The target is large ribosomal subunit protein uL18 from Bacteria candidate phyla.

Target sequence: MSISDKQRLRTARARRTRARMHGTAACPRLSVFRSAKHFSAQLIDDDAGRTLAAVSDKGIQAESPTAAAQQLGVLMASQAKNIKVDCVVFDRGAYAYHGRVKAFADGARSGGLIF

Starting nanobody sequence: QVQLQESGGGLVQPGSSLRLSCAASGFNFDKYSFHWVRQAPGKGPEWVSIIFDIPDGANYATSVKGRFSISRDNPSKTLYLQMNSLRPEDSAVYYCAREGVGDEPTSLGEIFWAYRGQGTQVTVSS

Folding the sequences together gives this model.
Amino acid sequence: MSISDKQRLRTARARRTRARMHGTAACPRLSVFRSAKHFSAQLIDDDAGRTLAAVSDKGIQAESPTAAAQQLGVLMASQAKNIKVDCVVFDRGAYAYHGRVKAFADGARSGGLIF
Amino acid sequence: QVQLQESGGGLVQPGSSLRLSCAASGFNFDKYSFHWVRQAPGKGPEWVSIIFDIPDGANYATSVKGRFSISRDNPSKTLYLQMNSLRPEDSAVYYCAREGVGDEPTSLGEIFWAYRGQGTQVTVSS
């Protein structure tokens, strides 16, 4: 197997992984965005190409960025209930599963989101 | 018209307990999640706790977990915050807030501004 063939296999695996991060109205994709100072998240119906809910940690004082992210996860779970959603596909993108991303996910699960 | 009225605050010594109440009217109380948010002088609002519209649905800020307990009584349309082991840093105006609804971005600060009462003062003096 040549180096070029190995590169093609890695690219194909990455594409399959991204395709599996597909949300529907019944089980939307929970996508996160992390900036230097803020964290935000969206519930996305990829079939409809539509954002169902979006939240951010702006406008509140928290003891740490991870505390804010955890609180935002709880808020996302509450907003999901408002649209009768309890199932999501968690899309952390390229972010590692720790720090703010993990805190957000923990908050969302504690609020009843299943993923 | 959404109306929320907090009560039960006061001046207490460190280590004391207080129970805050929030009387709600003008909307279907049973269908909403509620928050407690506090604001000390010269500081921004700080989220304290949430209770969902289902059983077993409560969550807390790290700074109060294990000391504070949120509850609701749907028949009386009243939200409560039991505060135990109070500390001077818990001194603040405490607000109850109903969640907003919609498909637009919702920030934690927007919840605090949109649907809250006048607040009740809690002072823990050391």

Every structure and every change in binding described here is computed, not measured.

Round 1 mutates Glu99 to Gln and Gly100 to His in the binder's CDR3 loop, and the model predicts severely impaired binding. In the starting design, the first template, Glu99 hydrogen-bonds to Ser78 on a target helix, while Gly100 grazes target Gln79 and Asn82. The variant cannot be placed reliably. Gln keeps the shape of Glu without its charge, and His adds bulk beside the helix, so either could be responsible.

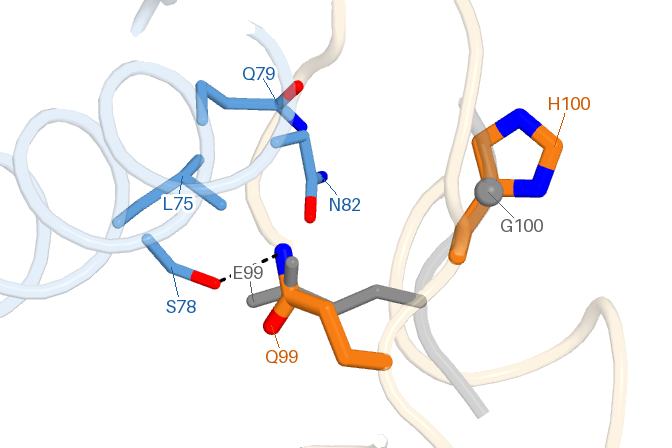
Glu99 to Gln and Gly100 to His, with old side chains gray, new ones orange, and target Leu75, Ser78, Gln79 and Asn82 blue. Here and below, any dashes link polar atoms that lie close in one sampled model; some don't hold up in repeat predictions, and the text doesn't count them.

In round 2, the binder carrying Glu99 to Leu and Gly109 to Thr falls far below the template in predicted binding. Leu cannot make the side-chain hydrogen bond to target Ser78. Gly109 pairs its backbone with that of target Lys58, a geometry that branched Thr may strain, although no dependable structure emerges to confirm this.

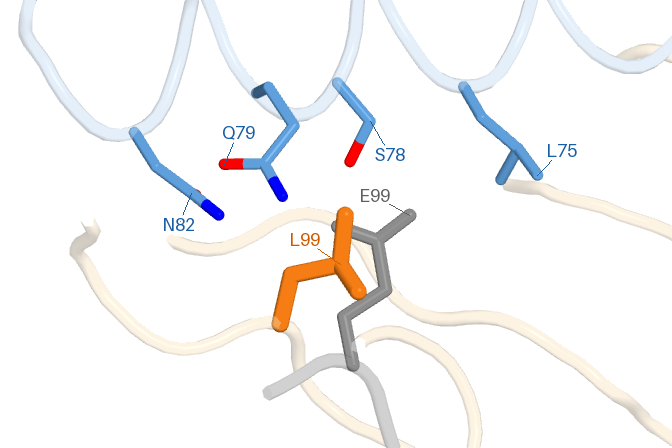
Glu99 to Leu, with target Leu75, Ser78, Gln79 and Asn82.

For the round 3 variant, Asn59 to Ile with Gly109 to Ala, computed affinity declines. Asn59 in CDR2 rests against target Val74 and hydrogen-bonds to target Gln70 and Ser110. Ile could supply the nonpolar contact but not those bonds. Its actual placement is uncertain, and the methyl group added at position 109 may also contribute.

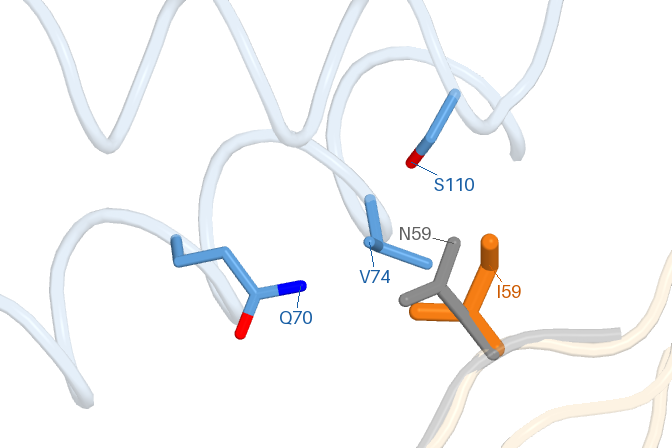
Asn59 to Ile, overlaid on the template's pose, with target Gln70, Val74 and Ser110.

In round 4, Glu104 to Met and Ser107 to Gln in CDR3 are expected to lower affinity. Glu104 only brushes target Ala54, whereas Ser107 lies against target Lys58 and hydrogen-bonds to its backbone. The longer Gln may overshoot a partner that suits a short hydroxyl side chain, but the variant's contacts are unresolved.

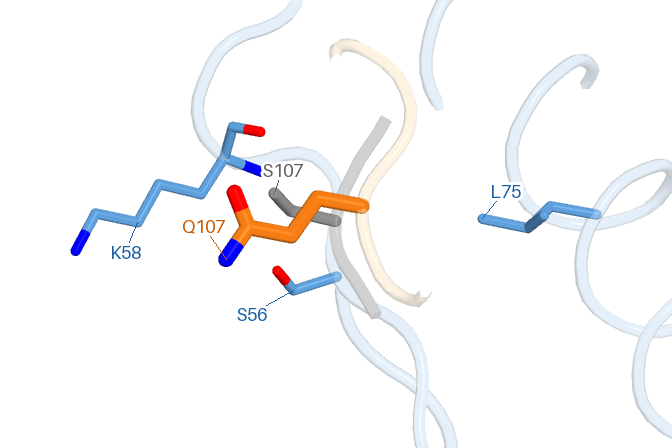
Ser107 to Gln, with target Ser56, Lys58 and Leu75.

Round 5 tries Pro105 to Phe and Leu108 to Tyr, and the model returns impaired binding. Pro105 touches target Ala54. Leu108 pairs its backbone with target Ser56 and sets its side chain against target Ile60 and Leu75. No clear binding mode is found, but Tyr may be too bulky and polar for this aliphatic patch.

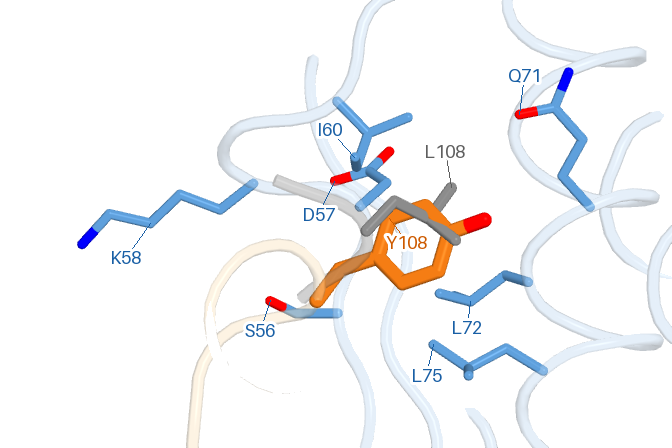
Leu108 to Tyr, with target Ser56, Ile60, Leu72 and Leu75.

In round 6, the binder carrying Ser33 to Gln and Asp103 to Gly is predicted to outperform the template. Position 33 in CDR1 gives up its hydrogen bond to target Ser78 for glancing contact with target Ser78, Lys81 and Asn82. Position 103 makes no lasting contact before or after. The gains appear elsewhere: binder Asp53 forms a salt bridge with target Lys81, and the backbone of binder Gly100 bonds to target Asn82. The loops may settle differently, though neither mutation can be credited alone. This variant becomes the template.

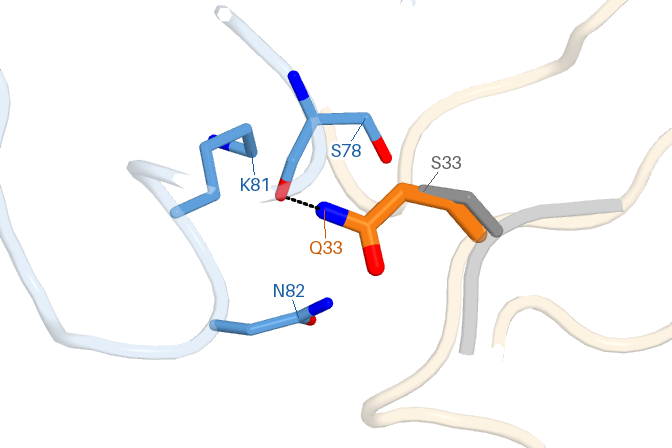
Ser33 to Gln, with target Ser78, Lys81 and Asn82.

For the round 7 variant, Gly102 to Tyr with Leu108 to Ile, modelled affinity drops. The backbone bond from Gly102 to target Gln79 is lost, and Tyr merely skims the surface. Ile108 retains most of the leucine's contacts but no longer reaches target Asp57. Binder Gln33 and Val101 gain packing, yet binder Gly100 and Gly109 lose their backbone bonds to target Asn82 and Lys58, suggesting a less well seated loop.

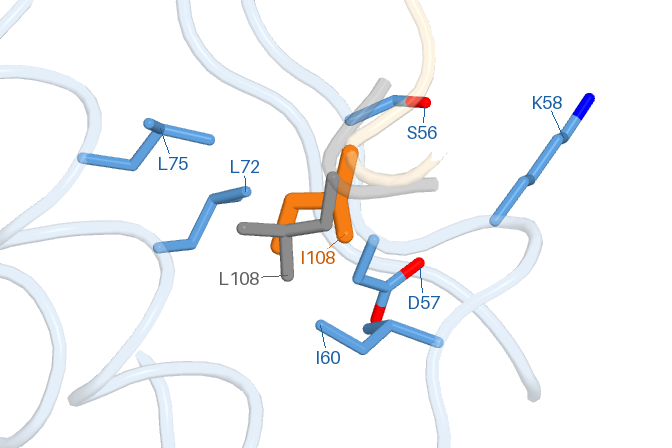
Leu108 to Ile, with target Ser56, Asp57, Lys58, Ile60, Leu72 and Leu75.

In round 8, Thr106 to Met and Ile111 to Tyr are expected to lower affinity sharply. Thr106 pairs its backbone with target strand residues Ala54 and Ser56, while Met keeps only the Ala54 pairing. Tyr111 contacts target Leu75 as Ile did. Elsewhere, binder Trp47 replaces Phe52 against target Val74, and binder Gln33 gains a bond to target Asn82. Weaker strand pairing may contribute, but these modest shifts do not fully explain so large a loss.

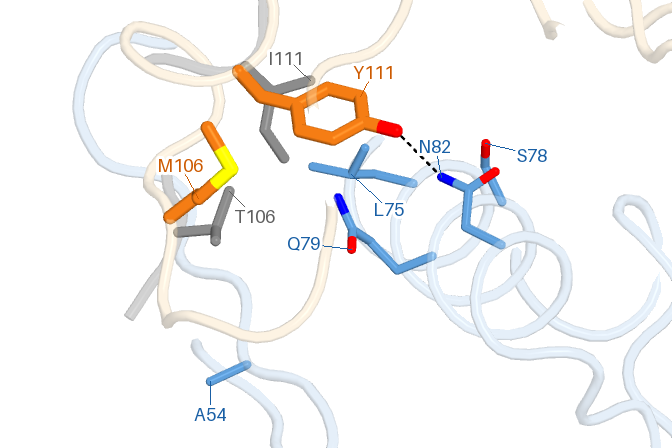
Thr106 to Met and Ile111 to Tyr, with target Ala54, Leu75, Ser78, Gln79 and Asn82.

Round 9 combines Glu99 to Val with Thr106 to Phe, and the prediction is greatly impaired binding. In this template, Glu99 hydrogen-bonds to both Ser78 and Gln79 of the target, which Val cannot do. Phe might also disturb the strand pairing at position 106, but the modelled complex is too uncertain to tell.

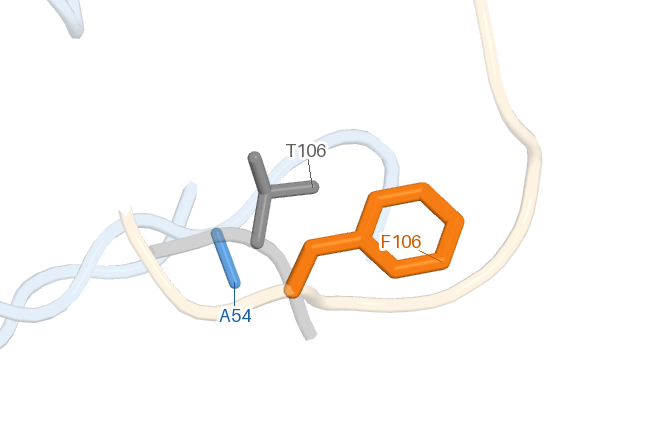
Thr106 to Phe, with target Ala54.

In round 10, the binder carrying Glu99 to Val and Gly109 to Leu is predicted to underperform the template by a wide margin. It gives up the carboxylate facing target Ser78 and Gln79 and the glycine paired with target Lys58, and finds no convincing orientation. Every variant lacking Glu99 has fared very poorly, which implicates that residue without isolating it.

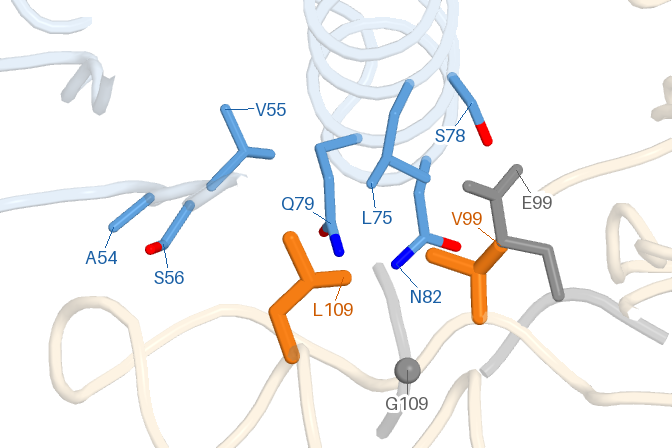
Glu99 to Val and Gly109 to Leu, with target Ser56, Leu75, Ser78 and Gln79.

For the round 11 variant, Ile50 to Leu with Phe112 to Ser, computed affinity falls steeply. Ile50 in CDR2 meets target Val74, and Phe112 in CDR3 covers target Ile60. Replacing an aromatic ring with small, polar Ser plausibly uncovers hydrophobic surface, and the different branching of Leu may fit less well. Without a trustworthy structure, both remain inferences.

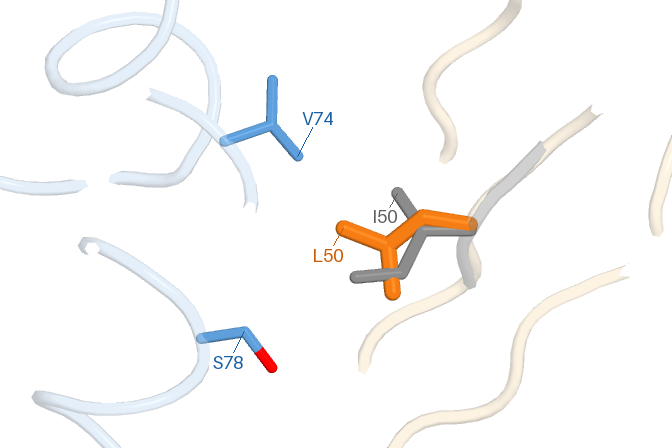
Ile50 to Leu, overlaid on the template's pose, with target Val74 and Ser78.

Round 12 pairs Pro105 to Phe with Leu108 to Met, and the model predicts improved binding. Phe105, like the proline in this template, hardly meets target Ala54. Met108 keeps the leucine's contacts, extends to target Gln71 and adds a backbone bond with target Lys58. Binder Phe112 gains contact with target Leu75, although binder Phe52 leaves target Val74 and the bonds gained in round 6 disappear. Phe105 also accompanied Tyr108 in round 5, so the contrast points to flexible, nonpolar Met as the better fit, with the caveat that the templates differ. Both mutations are carried forward.

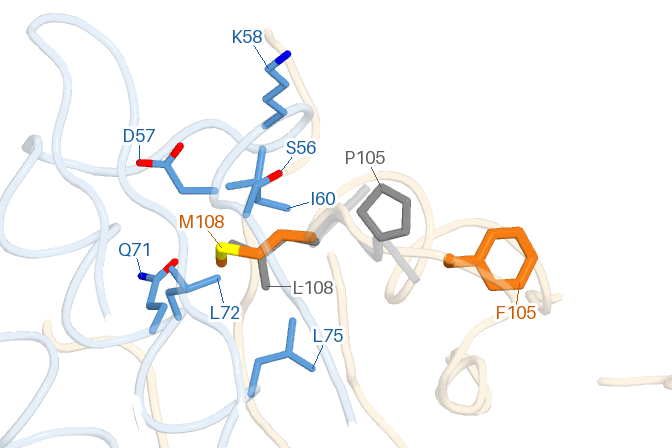
Leu108 to Met and Pro105 to Phe, with target Lys58, Ile60, Gln71, Leu72 and Leu75.

In round 13, Thr106 to Phe and Gly109 to Leu are expected to reduce affinity. Phe106 still pairs with the target strand, at Ala54 as well as Ser56. Leu109 touches target Gly59, but binder positions 108 and 109 both lose their backbone bonds to target Lys58. Binder Phe112 also parts from target Leu75, and framework contacts shift around target Gln61 and Glu63. Glycine probably allows a close backbone approach that a side chain hinders.

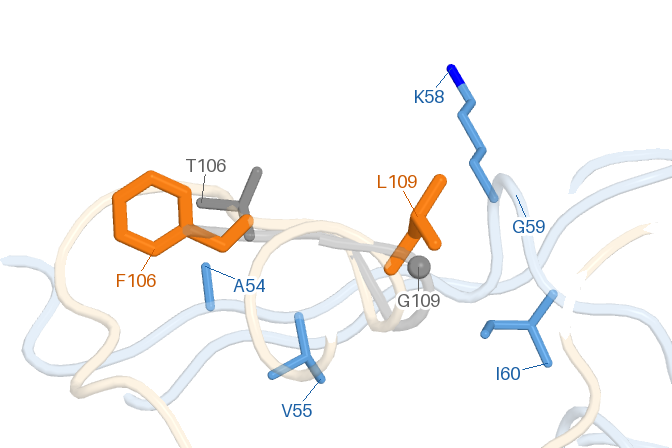
Thr106 to Phe and Gly109 to Leu, with target Ala54, Val55, Lys58, Gly59 and Ile60.

In round 14, the binder carrying Gly57 to Arg and Ile111 to His surpasses the template in predicted binding. Gly57 in CDR2 has no stable partner, whereas the long Arg side chain hydrogen-bonds to the backbone of target Gly111. The binder's His111 stays against target Leu75 and exchanges target Val55 for Gln79, a mixed environment that may suit a compact polar ring. A bond from binder Glu99 to target Asn82 is lost. Either mutation could supply the gain, and both enter the template.

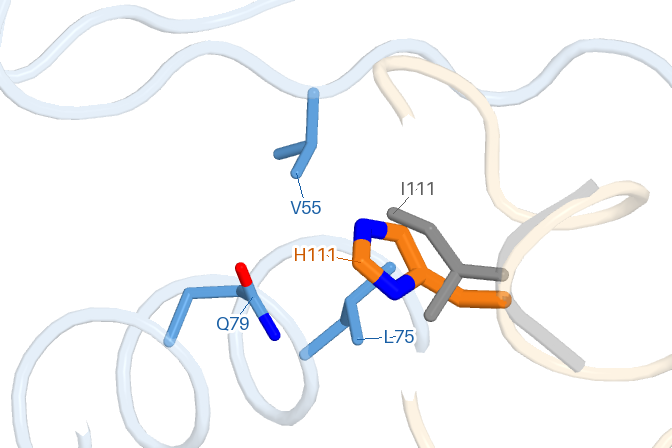
Ile111 to His, with target Val55, Leu75 and Gln79.

For the round 15 variant, Phe52 to Ile with Ser107 to Lys, predicted affinity declines sharply. Phe52 lies against target Ser78 and Gly111, small residues that a flat ring may cover better than branched Ile. Ser107 adjoins target Lys58, so Lys here could bring like charges together. The variant has no well-defined placement to test either idea, and the template stands.

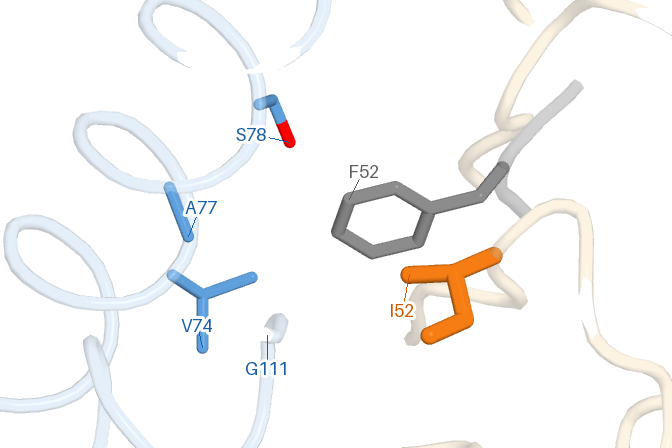
Phe52 to Ile, with target Val74, Ala77, Ser78 and Gly111.

The best design is that of round 14, predicted to bind far better than the start and modelled with a confident interface. It carries Ser33 to Gln, Gly57 to Arg, Asp103 to Gly, Pro105 to Phe, Leu108 to Met and Ile111 to His.

Final sequence: QVQLQESGGGLVQPGSSLRLSCAASGFNFDKYQFHWVRQAPGKGPEWVSIIFDIPDRANYATSVKGRFSISRDNPSKTLYLQMNSLRPEDSAVYYCAREGVGGEFTSMGEHFWAYRGQGTQVTVSS

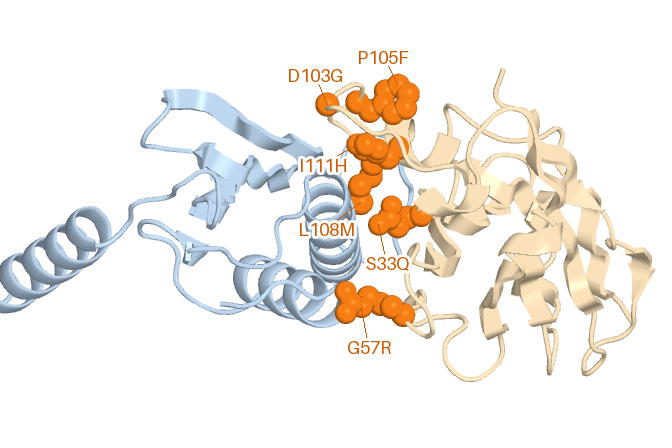
The whole final complex, with the target pale blue, the binder pale orange and side chains that differ from the start as orange spheres.

The predictions favor a binder whose CDR3 backbone, at positions 106, 108 and 109, pairs with target Ser56 and Lys58. Along this stretch they prefer Thr106, a small Ser107, Gly109, and a flexible Met108 reaching target Ile60, Leu72 and Leu75. Facing the target helix, they favor a carboxylate at binder position 99 for Ser78 and Gln79, with the binder's His111 nearby. Binder Ile50, Phe52 and Phe112 supply nonpolar cover, and framework Pro45 and Trp47 meet target Ile60 and Gln71. Binder Asp53, Arg57 and Asn59 provide polar links to target Lys81, Gly111 and Ser110 respectively, the Asp53 salt bridge being present in the final model.

Because every mutation has a companion, cautions about single positions are inferences. The predictions argue against removing the charge of Glu99, adding a side chain at Gly109, lengthening Ser107, enlarging Thr106, placing Tyr or Ile at 108, or giving up the aromatic rings at 52 and 112.